# Editing a minibinder against a Pseudanabaena AbiEii/AbiGii toxin family protein

Our target is a nucleotidyl transferase of the AbiEii/AbiGii toxin family, from Pseudanabaena.

Target sequence: MQRQTISTILRNASVFDIKKWREVSLSNQPSNQNLPDSESVRRLFEMIKLQKIGDYLLVGGIAMLNYIEGRNTEDIDLVFDEGQISRVDGLEVISKDQDFCRAQFENIQIDLLLTNNKVFKYVLKNCSSRTSYADATDIAIASPVGLIILKLYALPSLYRQGQFDRATLYESDITQLLRKYPVTITEVLKPLKPPVLLGSDLEEVKNIFLDIQSRINKERDRFSKFQ

Starting minibinder, 78 residues: SLGSLLFKLFMELRRAVRQEEDVDEEKFVEIVRRVLARIKNENKGKISDEEFERLIEMFLDIVDGLTMEEFVRILRRV

Backbone model:
Amino acid sequence: MQRQTISTILRNASVFDIKKWREVSLSNQPSNQNLPDSESVRRLFEMIKLQKIGDYLLVGGIAMLNYIEGRNTEDIDLVFDEGQISRVDGLEVISKDQDFCRAQFENIQIDLLLTNNKVFKYVLKNCSSRTSYADATDIAIASPVGLIILKLYALPSLYRQGQFDRATLYESDITQLLRKYPVTITEVLKPLKPPVLLGSDLEEVKNIFLDIQSRINKERDRFSKFQ
Amino acid sequence: SLGSLLFKLFMELRRAVRQEEDVDEEKFVEIVRRVLARIKNENKGKISDEEFERLIEMFLDIVDGLTMEEFVRILRRV
Repeated sequence: MQRQTISTILRNASVFDIKKWREVSLSNQPSNQNLPDSESVRRLFEMIKLQKIGDYLLVGGIAMLNYIEGRNTEDIDLVFDEGQISRVDGLEVISKDQDFCRAQFENIQIDLLLTNNKVFKYVLKNCSSRTSYADATDIAIASPVGLIILKLYALPSLYRQGQFDRATLYESDITQLLRKYPVTITEVLKPLKPPVLLGSDLEEVKNIFLDIQSRINKERDRFSKFQ
Repeated sequence: SLGSLLFKLFMELRRAVRQEEDVDEEKFVEIVRRVLARIKNENKGKISDEEFERLIEMFLDIVDGLTMEEFVRILRRV
């Protein structure tokens, strides 16, 4: 079976003259799909409580497990204030930029979404709830609205980076949340308006949300019709 | 920005692919030509020909190594 790349097909069809590329290489590795060590997670949240750090929010795949089933992840993701990182004994910073910090606590990877970013700060302030996880109680966790905001916010960048598997995962997460929780487009777009997302980024994120909602509504109408 | 147009290009291709029952090579080429023409026309006077060529290069760079069948599958999932 002859398999042709997209670039070959488009060159053969003379769609556009295309410069040759020799230096660009994309390498993706599948991630392991295990949950993080529960004792390490419990000790992390106990340390956060001990240091009286109140402004944080559990997000990402572990937060998804509070609302839906079947989601696996090895990482803990937190919205977190940059200035409070050093107060968490045992949290080792691996890499950090303006919006994100990758760290390690014992044998678990912690990804921090830094509140310097306006969207992360908005979700912390406006989209929180409480839960228990790994025998730790009274954990601040993102609401379904907050999780959807964060995932929509990430989609333009994921596509621009060619991270299609991750984009698909995020859209699946949004779909599962919208099946279970009454989240409106007005709520999710509010923190994403200019200058956060500009022009066509905002328009296309809006279209993604509406397309998901439309599919869910069609599913419900179809089953309602046959009952 | 070209980054925003790149995201839009992916979403336009996704919408066009999802409207087709089957996408063979001829249909795929037609879809790509149509979507690129639309983006160019919608941004007439806002981006140069060189910037539009840069957009195409960015797209091809990202999808480098994918077959048509793989890319169509990506655009149709979820």

Every structure and binding outcome here is a computational prediction, and none has been measured.

## Trial 1: p.Arg77Ile

We begin with p.Arg77Ile in the binder's fourth helix, and predicted binding is essentially unchanged. Arginine forms a salt bridge with target Asp165 and hydrogen bonds to target Thr168 and the Phe164 backbone. Isoleucine only rests against Thr168, so those polar bonds seem dispensable. The starting design remains the template, the best design so far, on which each trial builds.

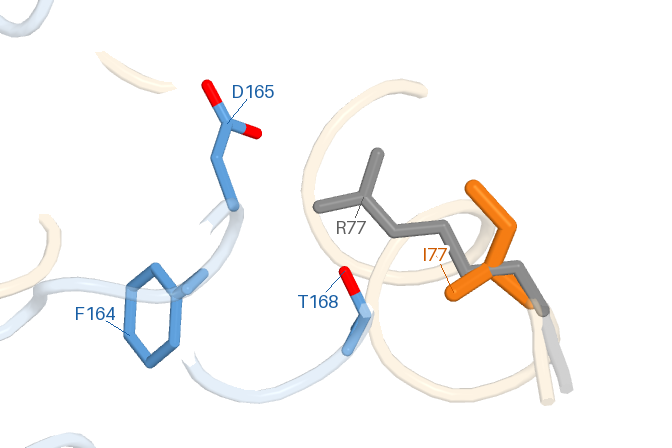
The edit p.Arg77Ile, with the old side chain gray, the new one orange, and target Phe164, Asp165 and Thr168 blue. The close-ups each come from a single predicted structure, whose polar contacts are dashed; a bond that most other predictions lack is treated as absent in the text.

## Trial 2: p.Lys8Ile, p.Leu66Ile and p.Arg77Phe

Together, p.Lys8Ile, p.Leu66Ile and p.Arg77Phe are predicted to impair binding severely. Binder position 8 trades target Ser200 for Glu204. Ile66 keeps the binder loop's backbone hydrogen bond with target Ile6 and adds packing on Ile6 and Phe164. However, binder position 77 loses its polar bonds, and binder Ser4 its backbone bond to target Ser200. We cannot single out one edit, and we keep none.

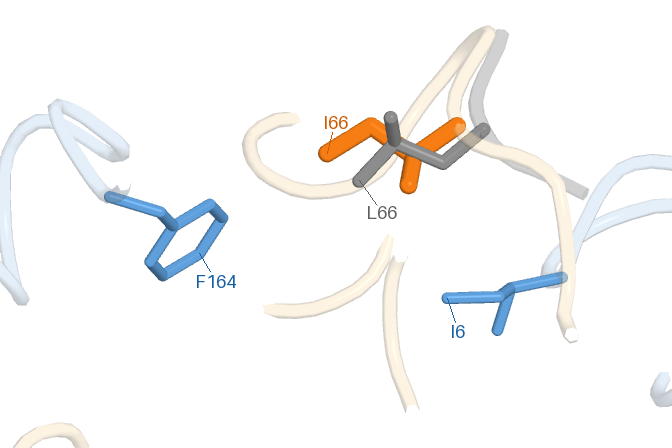
The edit p.Leu66Ile beside target Ile6 and Phe164.

## Trial 3: p.Arg33Val

With p.Arg33Val, in helix 2, predicted affinity decreases. Arginine reaches the backbone of target Ala13 and hydrogen bonds to it, whereas the short, nonpolar valine finds no lasting partner. Losing touch with the target here plausibly explains the cost, and the template stands.

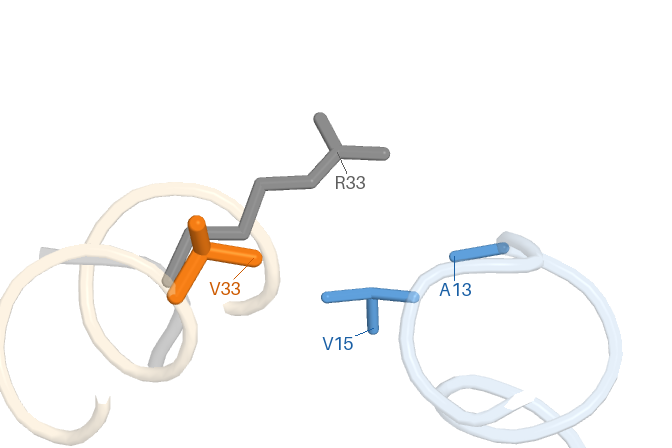
The edit p.Arg33Val near target Ala13 and Val15.

## Trial 4: p.Phe10His, p.Glu25Gly and p.Phe28Ile

Combine p.Phe10His, p.Glu25Gly and p.Phe28Ile, and predicted binding is greatly reduced. Binder His10 still meets target Tyr159 and Phe164, and binder Ile28 still meets target Ile6, but the glycine only grazes target Ile9, where glutamate packs. Elsewhere, binder Ser4 loses its backbone bond to target Ser200 and binder Ile62 leaves target Arg160, although binder Val63 gains target Phe164. Glycine may loosen helix 2, but its effect is not isolated. We drop all three.

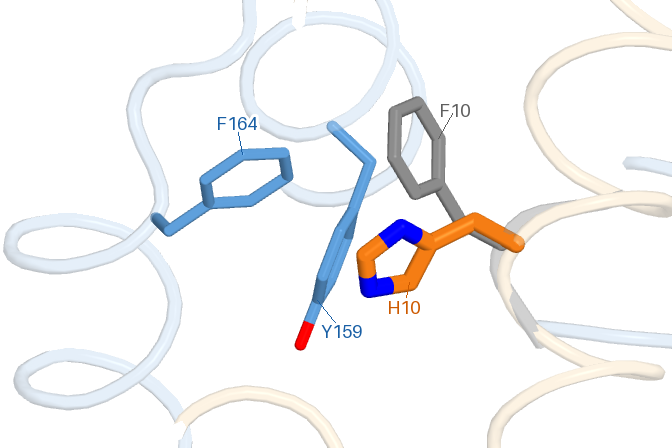
The edit p.Phe10His against target Tyr159 and Phe164.

## Trial 5: p.Val29Lys

The edit p.Val29Lys, in helix 2, is predicted to improve binding. Valine sits against target Ala13, while lysine merely brushes target Ser14, which hardly explains a gain. But the binder also shifts: its Phe28 now lies on target Phe16, and its Arg33 on target Leu10. The benefit may come from this resettling. The Lys29 design becomes the template.

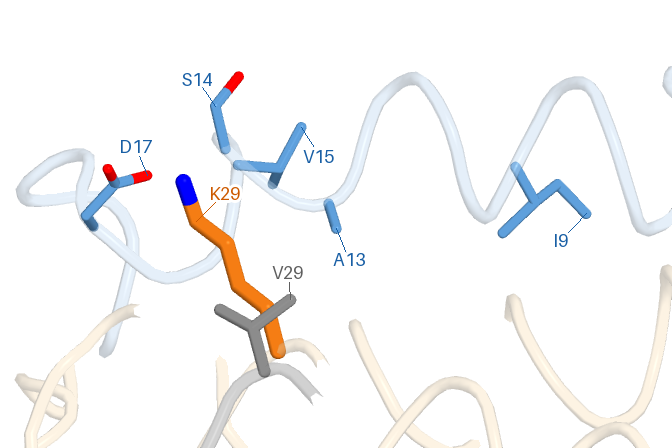
The edit p.Val29Lys with target Ile9, Ala13, Ser14, Val15 and Asp17.

## Trial 6: p.Ile62Val, p.Gly65Asn and p.Phe71Val

Predicted affinity holds about level with p.Ile62Val, p.Gly65Asn and p.Phe71Val. In binder helix 3, the smaller Val62 keeps target Phe164 but lets go of Arg160. Loop position 65 loses a backbone hydrogen bond with target Trp21, and binder position 71 has no stable contact before or after. The lost contacts appear expendable in this combination, but with no gain we retain the template.

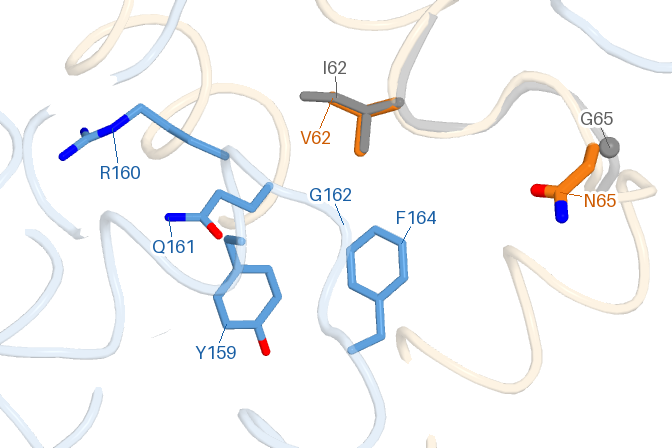
The edits p.Ile62Val and p.Gly65Asn near target Tyr159, Arg160 and Phe164, with the old binder laid onto the new pose.

## Trial 7: p.Val78Thr

At the binder's C-terminus, p.Val78Thr leaves predicted binding about the same. Valine touches target Thr168 and Glu171; threonine keeps only Glu171 as the pose shifts. The two side chains are similar in size and branching, which may be why the swap is tolerated. The template keeps valine.

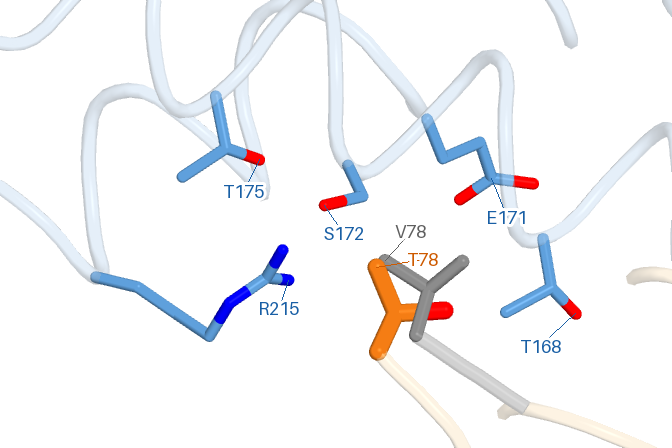
The edit p.Val78Thr among target Thr168, Glu171, Ser172, Thr175 and Arg215.

## Trial 8: p.Glu25Met

What about p.Glu25Met? Predicted affinity scarcely moves. In the current pose, neither glutamate nor methionine at this helix 2 position holds on to the target, so exchanging a charge for a hydrophobic chain probably has little to act on. We leave the edit behind.

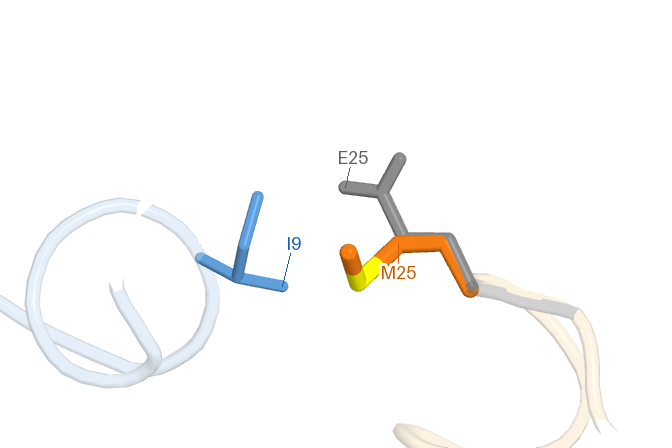
The edit p.Glu25Met near target Ile9, with the old binder superimposed on the new pose.

## Trial 9: p.Phe28Tyr, p.Ile56Lys and p.Ile62Glu

With p.Phe28Tyr, p.Ile56Lys and p.Ile62Glu, predicted affinity decreases sharply. All three positions lose their target partners: Phe16 for the first, Ile9 for the second, Arg160 and Phe164 for the third. The binder shifts, picking up contacts with target Ile6 and Leu10 while its Phe7 loses target Leu155. Putting charges where hydrophobic side chains pack is a plausible cause, though the edits cannot be separated. The template stays.

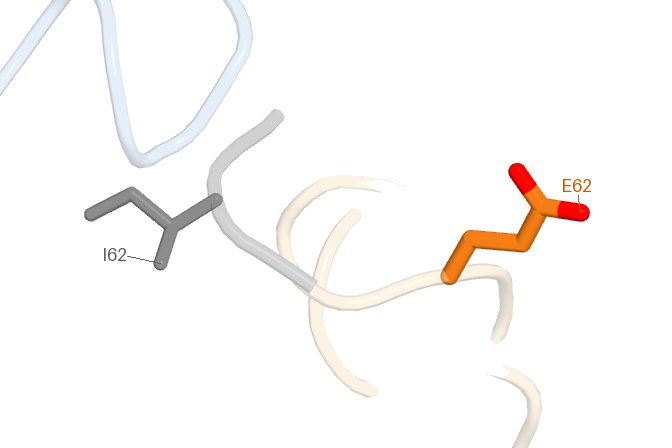
The edit p.Ile62Glu, with the old binder laid onto the new pose and no target residue close enough to draw.

## Trial 10: p.Val63Tyr

In helix 3, p.Val63Tyr is predicted to impair binding greatly. Valine has no regular target partner in this template, and tyrosine gains one, Phe164. But notice the price: the pose shifts, binder Ile62 and Leu66 both lose Phe164, and binder Phe7 loses target Leu155. The large ring seems to displace its neighbours, and a new backbone bond between binder Gly65 and target Asp17 does not compensate. We keep valine.

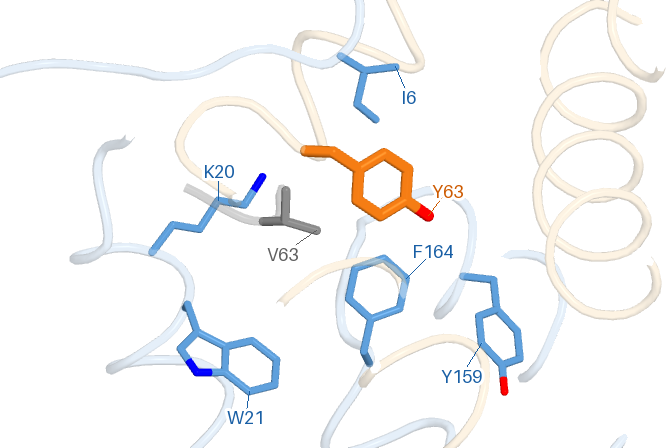
The edit p.Val63Tyr with target Ile6, Lys20, Trp21, Tyr159 and Phe164.

## Trial 11: p.Phe10Ile, p.Arg33Glu and p.Met68Ser

Combine p.Phe10Ile, p.Arg33Glu and p.Met68Ser, and predicted binding is improved. Binder Ile10 keeps target Tyr159 but releases Phe164. Binder position 33 moves from target Leu10 to Ile6, and position 68 gives up a glancing contact with target Phe16.

As the pose shifts, binder Val63 and Phe71 close on target Phe164, and binder Ile62 exchanges target Arg160 for Gly162. A snugger fit around Phe164 could explain the gain, but no single edit can take the credit. All three join Lys29 in the template.

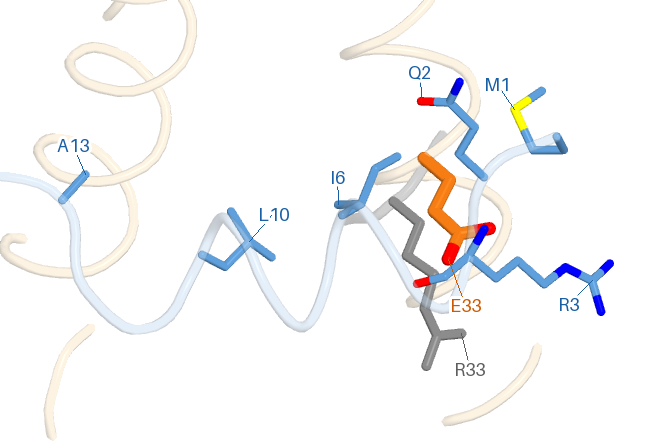
The edit p.Arg33Glu with target residues including Arg3, Ile6, Leu10 and Ala13.

## Trial 12: p.Glu30Asp, p.Ile56Met and p.Ile62Thr

The set p.Glu30Asp, p.Ile56Met and p.Ile62Thr makes little difference to predicted binding. Binder position 30 stays out of steady contact, and Met56 firms up a faint touch on target Ile9. Binder Thr62 loses target Gln161 and Gly162, but keeps Phe164 and hydrogen bonds to the Arg160 backbone. Like valine earlier, a small branched residue seems sufficient here. We do not carry these forward.

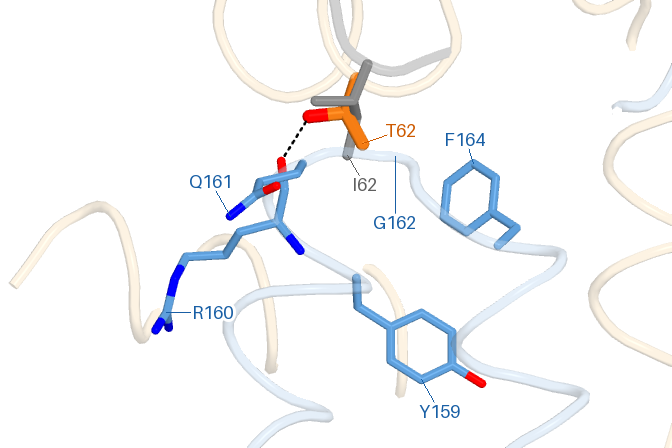
The edit p.Ile62Thr near target Arg160, Gln161, Gly162 and Phe164, with the old binder overlaid on the new pose.

## Trial 13: p.Ser4Ala, p.Glu53Arg and p.Phe71Tyr

After p.Ser4Ala, p.Glu53Arg and p.Phe71Tyr, predicted binding is reduced. Binder Ser4, in helix 1, makes a backbone hydrogen bond to target Ser200 and another hydrogen bond to Asp201; alanine, lacking a hydroxyl, only skims that surface. Binder Arg53 loses a marginal contact with target Ile9, and binder Tyr71 stays on target Phe164. The missing hydrogen bonds are the likeliest cause, though that edit is not tested alone. The template is retained.

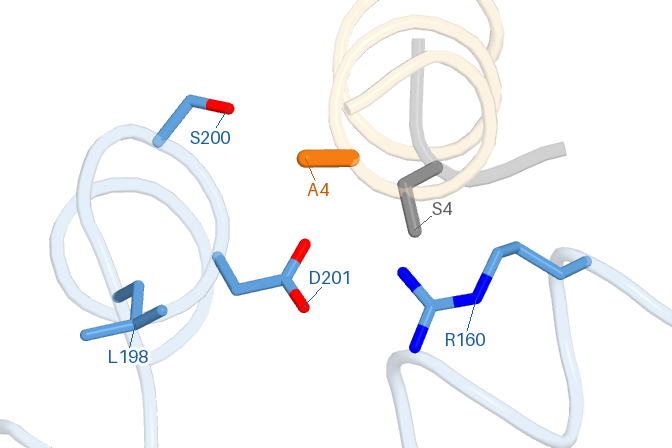
The edit p.Ser4Ala beside target Arg160, Leu198, Ser200 and Asp201.

## Trial 14: p.Glu53Tyr, p.Ile56Val and p.Leu60Asn

Along helix 3, p.Glu53Tyr, p.Ile56Val and p.Leu60Asn leave predicted affinity roughly unchanged. In the template, Leu60 leans on target Leu10, while the other two lightly touch the target's Ile9 region. Afterwards the pose shifts and none keeps a steady contact, suggesting that this patch contributes little. The template stays as it is.

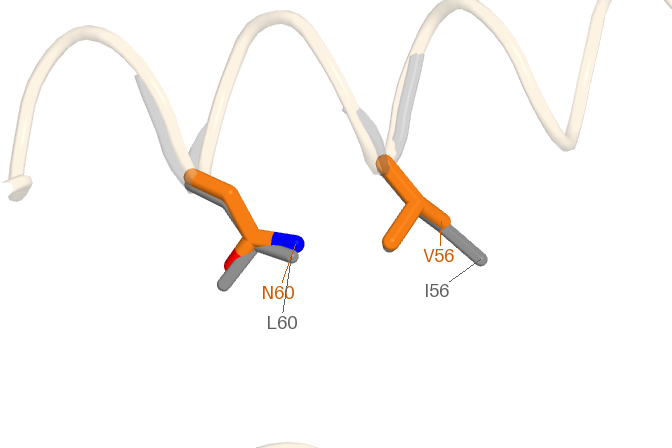
The edits p.Leu60Asn and p.Ile56Val, with the old binder laid onto the new pose and no target residue within drawing range.

## Trial 15: p.Phe7Trp

With p.Phe7Trp, in helix 1, predicted affinity decreases steeply. Phenylalanine nestles among target Leu155, Pro156, Tyr159, Asp201, Glu204, Val205 and Ile208. Tryptophan remains at this site, but loses Leu155 and Val205 as the binder shifts. Both residues are aromatic, so the pocket appears to select for size and shape too. We keep phenylalanine.

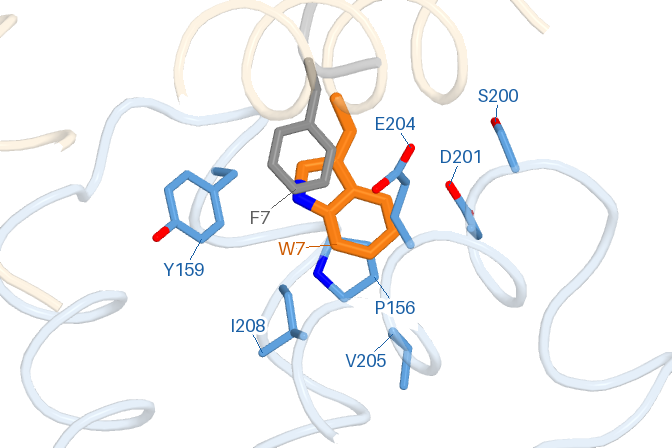
The edit p.Phe7Trp among target Pro156, Tyr159, Ser200, Asp201, Glu204, Val205 and Ile208.

## Trial 16: p.Phe7Lys, p.Lys8Tyr and p.Leu60Met

Together, p.Phe7Lys, p.Lys8Tyr and p.Leu60Met are predicted to impair binding severely. The binder adopts a different pose, with its Lys7 out of the pocket and salt-bridged to target Asp165. Binder position 8 loses target Ser200, while Met60 reaches target Ser7 and Trp21 as well as Leu10. These new contacts apparently cannot replace the buried ring, although three edits share the result. None is kept.

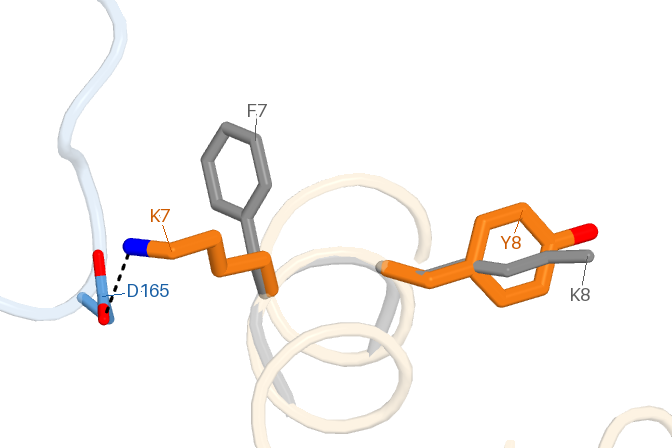
The edits p.Phe7Lys and p.Lys8Tyr with target Asp165, the old binder superimposed on the new pose.

## Trial 17: p.Phe7Glu

On its own, p.Phe7Glu greatly reduces predicted binding. Again the pose is different and the pocket contacts vanish; glutamate ends up near target Asp165, another negative charge. Burying a charge among hydrophobic residues is costly, and taken with the tryptophan result, this suggests the pocket needs a nonpolar side chain that fits closely. Phe7 stays in the template.

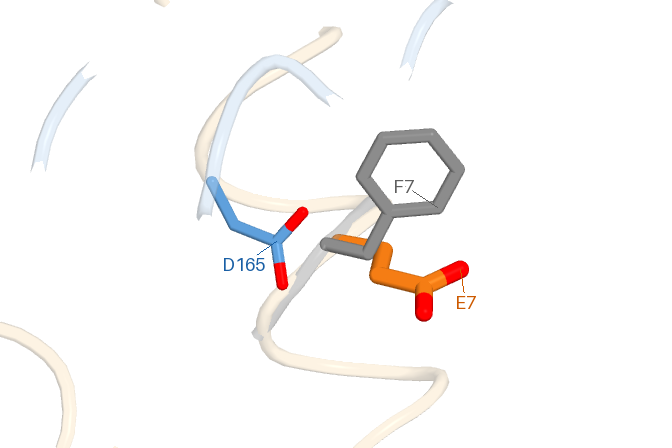
The edit p.Phe7Glu near target Asp165, with the old binder overlaid on the new pose.

## Trial 18: p.Leu6Phe

Next door, p.Leu6Phe brings a large decrease in predicted affinity. Leucine lies against target Arg160, and phenylalanine adds Tyr159. Yet the binder shifts: its Phe7 loses target Ile208, and its Val63 and Leu66 lose target Phe164. As with p.Val63Tyr, extra bulk seems to buy a local contact at the expense of the wider fit. We keep leucine.

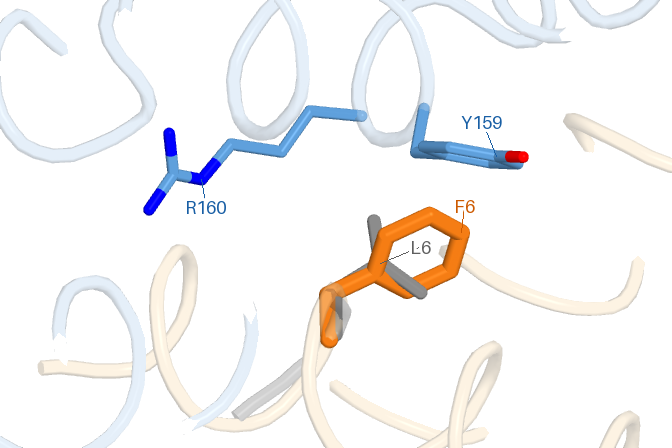
The edit p.Leu6Phe against target Tyr159 and Arg160.

## The design with p.Phe10Ile, p.Val29Lys, p.Arg33Glu and p.Met68Ser

The best design overall comes from trial 11 and includes the edit from trial 5. Its predicted binding is improved over the start, and its interface is modelled with confidence.

Final sequence: SLGSLLFKLIMELRRAVRQEEDVDEEKFKEIVERVLARIKNENKGKISDEEFERLIEMFLDIVDGLTSEEFVRILRRV

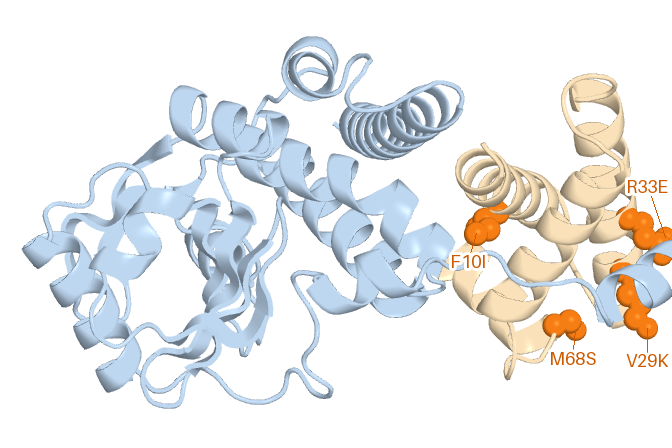
The whole final complex, with the target pale blue, the binder pale orange, and side chains that differ from the start as orange spheres.

So what does this target want? Above all, the predictions favor phenylalanine at binder position 7, in the pocket lined by target Leu155, Pro156, Tyr159, Val205 and Ile208. Nearby they favor binder Leu6 against target Arg160, and probably binder Ser4 bonding to target Ser200 and Asp201. Helix 1 also supplies Met11 against target Tyr159 and Ile208, and Arg14 and Arg15 in salt bridges with target Glu171 and Glu204 respectively, though no trial edits those three.

The predictions also appear to favor a hydrophobic cradle for target Phe164, built from binder Ile62, Val63, Leu66, Phe71 and Ile74, with valine or threonine tolerated at 62. They favor binder Lys29, and Ile10, Glu33 and Ser68 as a group, perhaps for how these seat the binder. Binder positions 25, 77 and 78 each accept a substitution with little predicted effect.

What the predictions disfavor is charge or a larger ring at binder position 7, aromatic bulk at 6 or 63, valine at 33 in the starting pose, and possibly charge at 56 or 62. A new contact is a poor trade in these models when it disturbs the fit of binder Phe7 or the packing around target Phe164.